Gamma-crystallin N belongs to the family of crystallins best known from the vertebrate eye lens. The target here, possibly a single domain of it, offered a site made of an exposed strand near its amino terminus and the surface alongside.

Target sequence: MNRVNSIRVESGAWVCFDHPDFRGQQFILEHGDYPDFFRWNSHSDHMGSCRPVGMHGEHFRLEIFEGCNFTGQCLEFLEDCPFLQSRGWAKNCINAIKVYGDGAWVLYEEPNYRGRMYVVERGDFRSFSDWEAHSARVQSLRRVVNFF

The starting design, a 93-residue minibinder: SNPNISRIRVYASEDNDLPAPIDVDGKKLEIGISSEEAIEAAVKLAKSLVKFFKEKGLKPEVILVRRKISKEKIEEIKKKFEKELGVKVKIVD

Modelled complex:
């Protein structure tokens, strides 16, 4: 496990993981400087793997679902949402997701883009295990800023 | 460029205080790691990326970009990368 003192993202957006082979806790890195590990990971300065986010378009569209396999209540997002309940989403969980367009999204367990985070790219996510989360808890979500 | 190839460039330097820049298909990230750990860290990160691109059906190409480092040392690093990654590694200036 490598100890990382600082990070600078010159271009692109990156998703980093605390374990090799893109496993474990995820951290989004966008253009700018992270002069200490608290800026990207409040718990540890370890980085096991890191890769660019492949999506870098301007067309953002995300659907979230109450139940697995795209069942139950559904909401569509075209812009950031700091608090899902403000859009009438009664729960603190998402059980399925469809990502469209050419822009990626970050899901957060807590409101206001806080807590554990998960990067999702275009595709169908039939349950929270498909975005490699340890639970279905999501209370905010935002677009990835992929700056070149 | 060839759409079936993904390139991983690692910038090699002997300087303790320099970031370890990594370029993946033109996207650049600089990671501040102590010099004694920087090469090991770069190998591990590249290993995950090589595996990732192979699983996506892409041909990974690994390039060591010589910066502030001797020819002898970068050849040593190249051998280490090739052993750990299982792919040919190129050196460029």

The binder's third strand paired with the target between Asn5 and Ser11, with side chains resting on the target's Trp14 and Pro52. Its first helix lay across the target's Asp21, Phe22, Ser49 and Arg51. All structures and binding outcomes here were predicted by computer, not measured. Each round altered the best design so far, called the reference, and was compared with it.

The first round put proline in place of the binder's Glu30, valine in place of Ser34 and phenylalanine in place of Leu49. The predicted effect on binding was strongly unfavorable, and no reliable pose emerged. Glu30 had formed backbone hydrogen bonds with the target's Arg8. Proline lacks the amide hydrogen for such pairing, making it a suspect, though the other substitutions may have contributed.

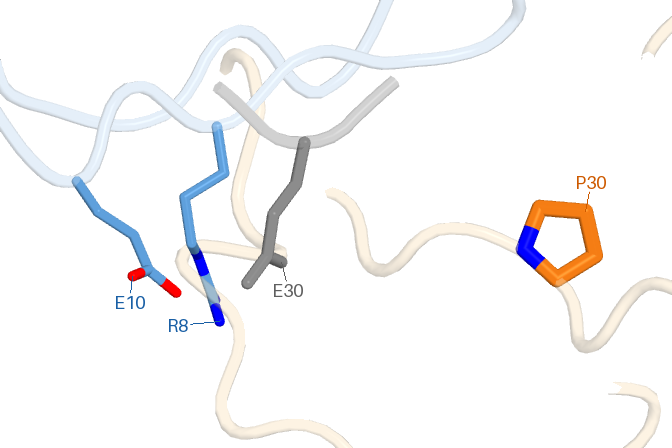
Proline in place of Glu30, overlaid on the earlier pose near Arg8 and Glu10, with the old side chain gray, the new one orange and target residues blue. Throughout, dashed lines are the polar contacts of just the one model drawn; a bond that most other predictions lack is treated as absent in the text.

With isoleucine in place of Leu29, in the binder's pairing strand, the modelled interface was far better, and this design became the reference. Leucine had rested on the target's Val9 and Trp14; isoleucine kept both and also reached Ile7. Branching close to the backbone suits a strand, so isoleucine plausibly steadied the pairing while covering more of this hydrophobic patch.

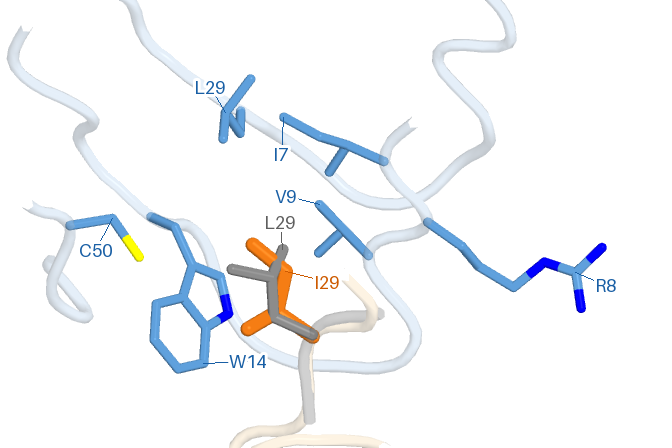
Isoleucine in place of Leu29, with target residues including Ile7, Val9 and Trp14.

Next came asparagine in place of the binder's Lys27, leucine in place of Ala41 and tyrosine in place of Phe52. Together they gave a predicted improvement and were carried forward. Asn27 kept lysine's contacts with the target's Trp14 and Pro52 but gave up Ser11 and Gly12. In the helix, Leu41 grazed the target's Met47 instead of Asn2, and Tyr52 retained Phe22 and Arg51. The binder's Lys28 also gained a salt bridge to Glu10, and its Leu45 reached Met47. No single substitution could be credited.

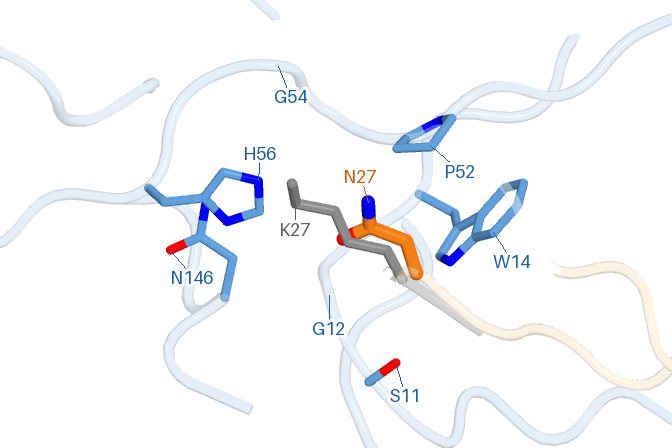
Asparagine in place of Lys27, with target residues including Ser11, Gly12, Trp14 and Pro52.

With leucine in place of the binder's Asn27, predicted affinity fell sharply. The pose shifted, position 27 left the target's Trp14 and Pro52, and the new salt bridge disappeared. Leucine is close to asparagine in size, so polarity or backbone preference at the start of this strand probably mattered more than hydrophobic bulk.

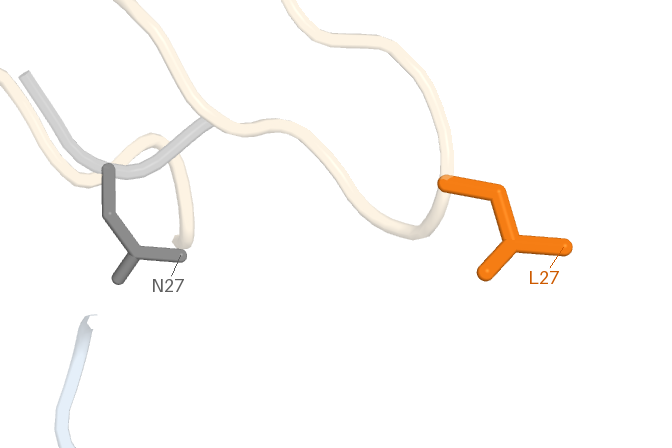
Leucine in place of Asn27, with the old binder overlaid on the new pose and no target residue near enough to draw.

Threonine in place of the binder's Asn27, with tryptophan in place of Glu37, had a strongly unfavorable effect on predicted binding. The binder sat differently, with Thr27 making no lasting contact and Trp37 only brushing the target's Asn2, much as glutamate had brushed Arg3. Polarity alone may not have sufficed at position 27, although the tryptophan clouded that reading.

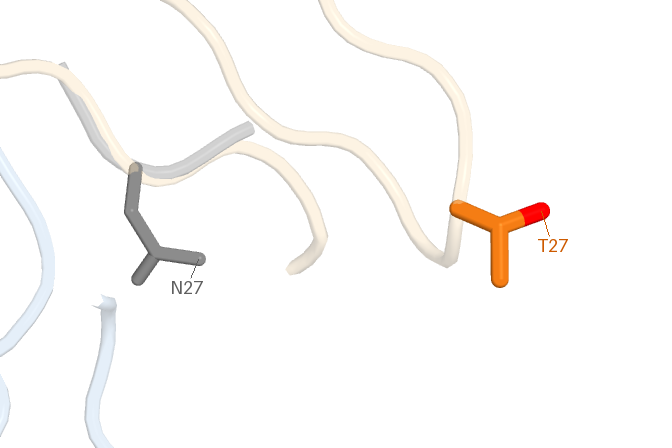
Threonine in place of Asn27, with the old binder overlaid on the new pose and no target residue within drawing range.

The following round put glutamine in place of the binder's Glu30, glutamine in place of Lys44 and tyrosine in place of Leu49. The modelled interface was worse than the reference's. Gln30 replaced a like-charge approach to the target's Glu10 with a hydrogen bond, Gln44 bonded to the backbone of Met47 and Gly48, and Tyr49 to that of Cys50. However, the binder's Lys28 lost its salt bridge and its Leu45 lost Met47, which may have outweighed those additions.

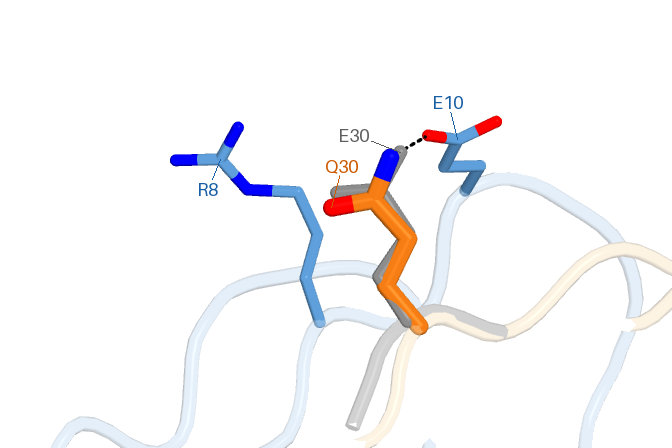
Glutamine in place of Glu30, beside the target's Arg8 and Glu10.

Phenylalanine in place of Glu37, isoleucine in place of Lys44 and glutamate in place of Leu49, all in the binder's helix, brought a large predicted impairment. No trustworthy pose was found. Leu49 had lain against the target's Phe22 and Arg51, and partly burying a charge there could have been costly, but its share could not be separated from the rest.

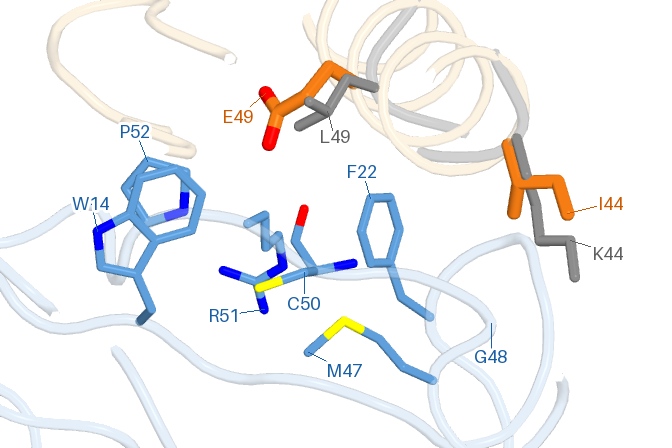
Glutamate in place of Leu49 and isoleucine in place of Lys44, overlaid on the earlier pose near the target's Phe22, Gly48 and Arg51.

With asparagine in place of the binder's Gly26 and isoleucine in place of Lys28, predicted affinity went down. Both original residues had hydrogen bonded to the target's Ser11 through their backbones, and Lys28 had also paired with Glu10. Neither replacement held a contact, and the binder shifted so that its first strand met those residues instead. Glycine's flexibility or lysine's charge may have helped fix the original alignment.

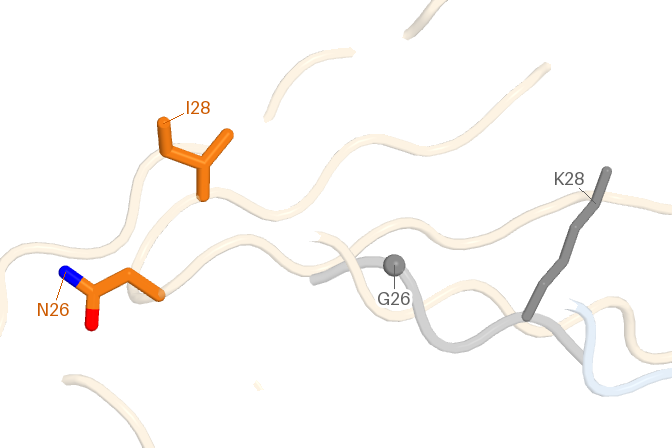
Isoleucine in place of Lys28 and asparagine in place of Gly26, with the old binder overlaid on the new pose and no target residue close by.

Leucine in place of the binder's Ala20, with glutamine in place of Glu37, had a favorable predicted effect, and the pair joined the reference. Position 20, in the second strand, had no stable contact before or after. Glutamate had only grazed the target's Arg3, whereas Gln37 hydrogen bonded to the backbone of Met1 and Arg3 and, through its own backbone, to Asn2. An amide can both donate and accept hydrogen bonds, which suits exposed backbone, though an indirect contribution from Leu20 remained possible. The gain came despite the loss of the Lys28 salt bridge.

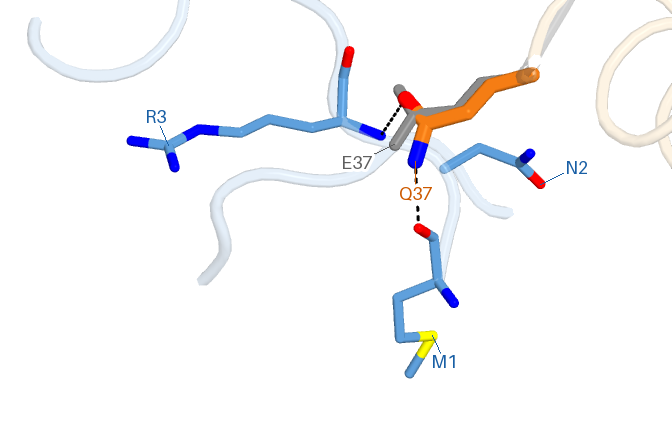
Glutamine in place of Glu37, with the target's Met1, Asn2 and Arg3.

With arginine in place of the binder's Gly32, leucine in place of Ser48 and arginine in place of Lys51, the modelled interface was far worse. The pose shifted, although Arg32 kept the backbone pairing with the target's Asn5 and Ser6. Leu48 could not reproduce serine's hydrogen bonds to the target's Asp21, and Arg51 of the binder only skimmed that aspartate, with which lysine had formed a salt bridge. Losing this polar anchor was a plausible cause.

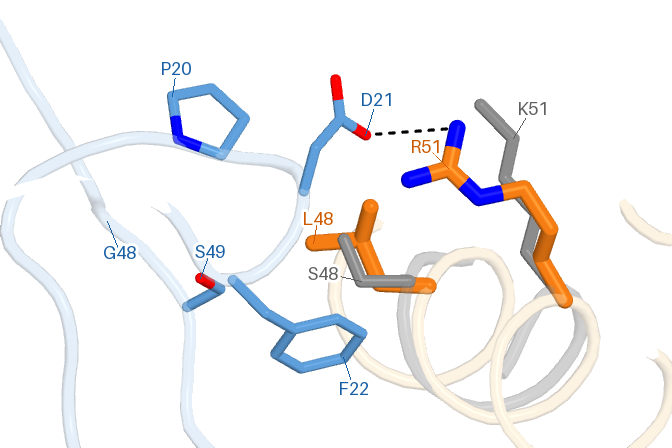
Leucine in place of Ser48 and arginine in place of Lys51, near the target's Asp21, Phe22 and Ser49.

Lysine in place of the binder's Arg9 and glutamate in place of Lys44 left predicted binding about the same. Position 9, in the first strand, stayed clear of the target. Glu44 gave up lysine's hydrogen bonds to the target's Asn2 and Met47 and its contact with Gly48, suggesting that these contributed little.

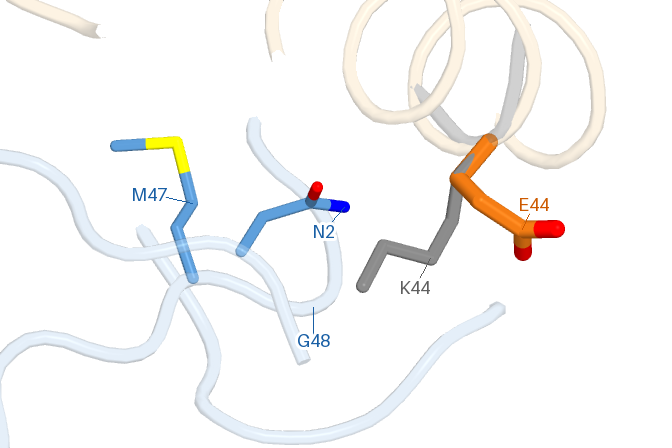
Glutamate in place of Lys44, with the target's Asn2, Met47 and Gly48.

With isoleucine in place of the binder's Glu30, predicted affinity held roughly steady, and the reference stayed. Yet the pose moved: position 30 no longer paired with the target's Arg8, and the binder's first strand took over contacts with Ser11, Trp14 and Pro52. The tie therefore said little about how isoleucine would suit the original arrangement.

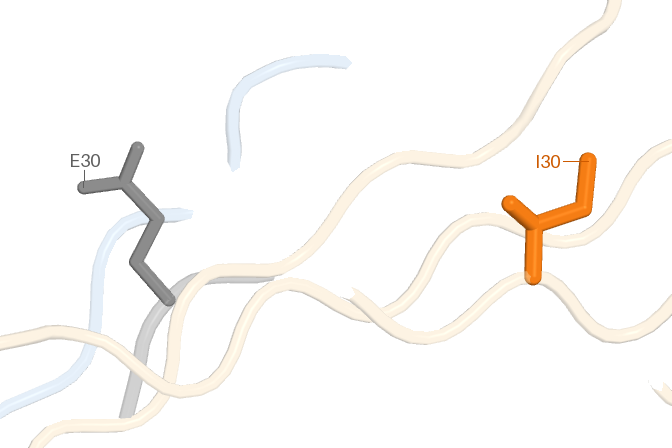
Isoleucine in place of Glu30, with the old binder overlaid on the new pose and no target residue near enough to show.

Glutamate in place of the binder's Ile22, glycine in place of Leu41 and isoleucine in place of Leu45 had a strongly unfavorable predicted effect, leaving no dependable pose. Ile22 had grazed the target's Trp14, Leu41 had touched Asn2, and Leu45 had covered Met47 and Ser49. Glycine and isoleucine both favor a helix less than leucine does, so the binder's own fold may have suffered too.

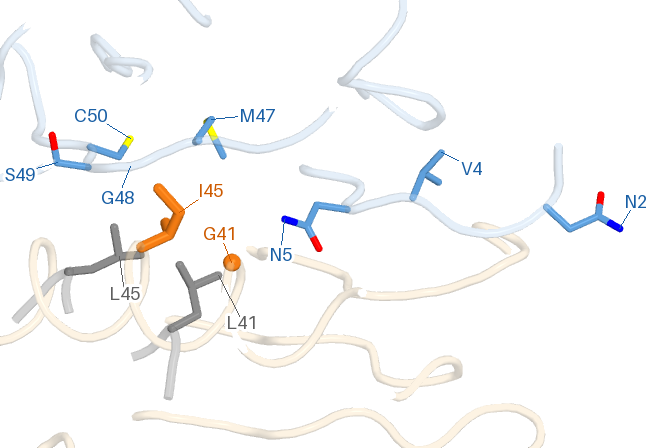
Isoleucine in place of Leu45 and glycine in place of Leu41, overlaid on the earlier pose near the target's Asn2, Met47 and Ser49.

With leucine in place of the binder's Lys44, the modelled interface was about equal to that of the reference, which was retained. Leucine traded the hydrogen bonds to the target's Asn2 and Met47 for contact with Pro20, while still touching Gly48. As with glutamate, the position appeared tolerant.

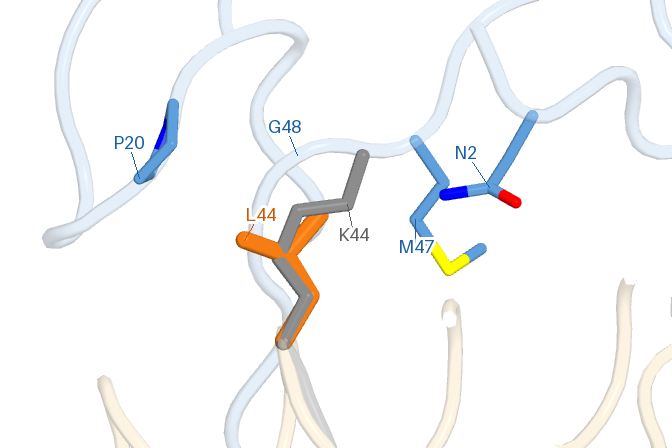
Leucine in place of Lys44, with the target's Asn2, Pro20, Met47 and Gly48.

Valine in place of the binder's Ile22, glutamine in place of Gly32 and serine in place of Gln37 gave a predicted impairment. The binder adopted another pose, in which Val22 still brushed the target's Trp14, but Gln32 no longer paired with Asn5 and Ser6, and Ser37 held nothing at the amino terminus. Either loss could have mattered.

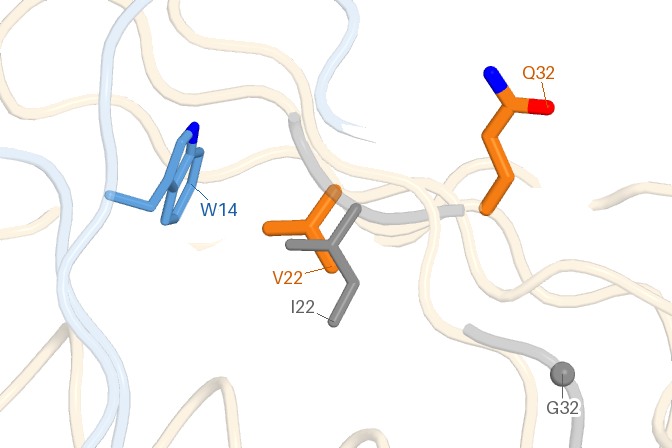
Glutamine in place of Gly32 and valine in place of Ile22, with the old binder overlaid on the new pose near the target's Trp14.

The best design overall came from the ninth round and carried Leu20, Asn27, Ile29, Gln37, Leu41 and Tyr52. It was predicted to bind far better than the start, with a confidently modelled interface.

Its sequence: SNPNISRIRVYASEDNDLPLPIDVDGNKIEIGISSEQAIELAVKLAKSLVKYFKEKGLKPEVILVRRKISKEKIEEIKKKFEKELGVKVKIVD

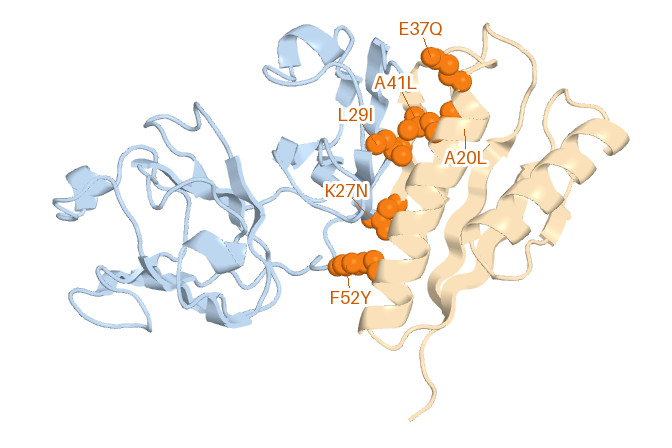
The final complex, with the target pale blue, the binder pale orange and side chains that differ from the start as orange spheres.

For this target, the predictions favored a binder strand whose positions 28, 30 and 32 paired with the backbone between Asn5 and Ser11. The clearest side-chain preferences were isoleucine at 29, against the target's Ile7, Val9 and Trp14, and asparagine over leucine at 27, beside Trp14 and Pro52. On the less direct evidence of grouped substitutions, they favored glycines at binder positions 26 and 32, an amide at 37 for the target's amino terminus, and serine at 48 and lysine at 51 for its Asp21. Leucines at binder positions 45 and 49 and an aromatic ring at 52 covered the target's Met47, Phe22 and Arg51, while position 44 accepted varied chemistry. The predictions argued against leucine at 27 and, more tentatively, against proline in the pairing strand, glycine in the helix, a charged or aromatic residue at 49, and giving up the polar contacts with the target's Asp21.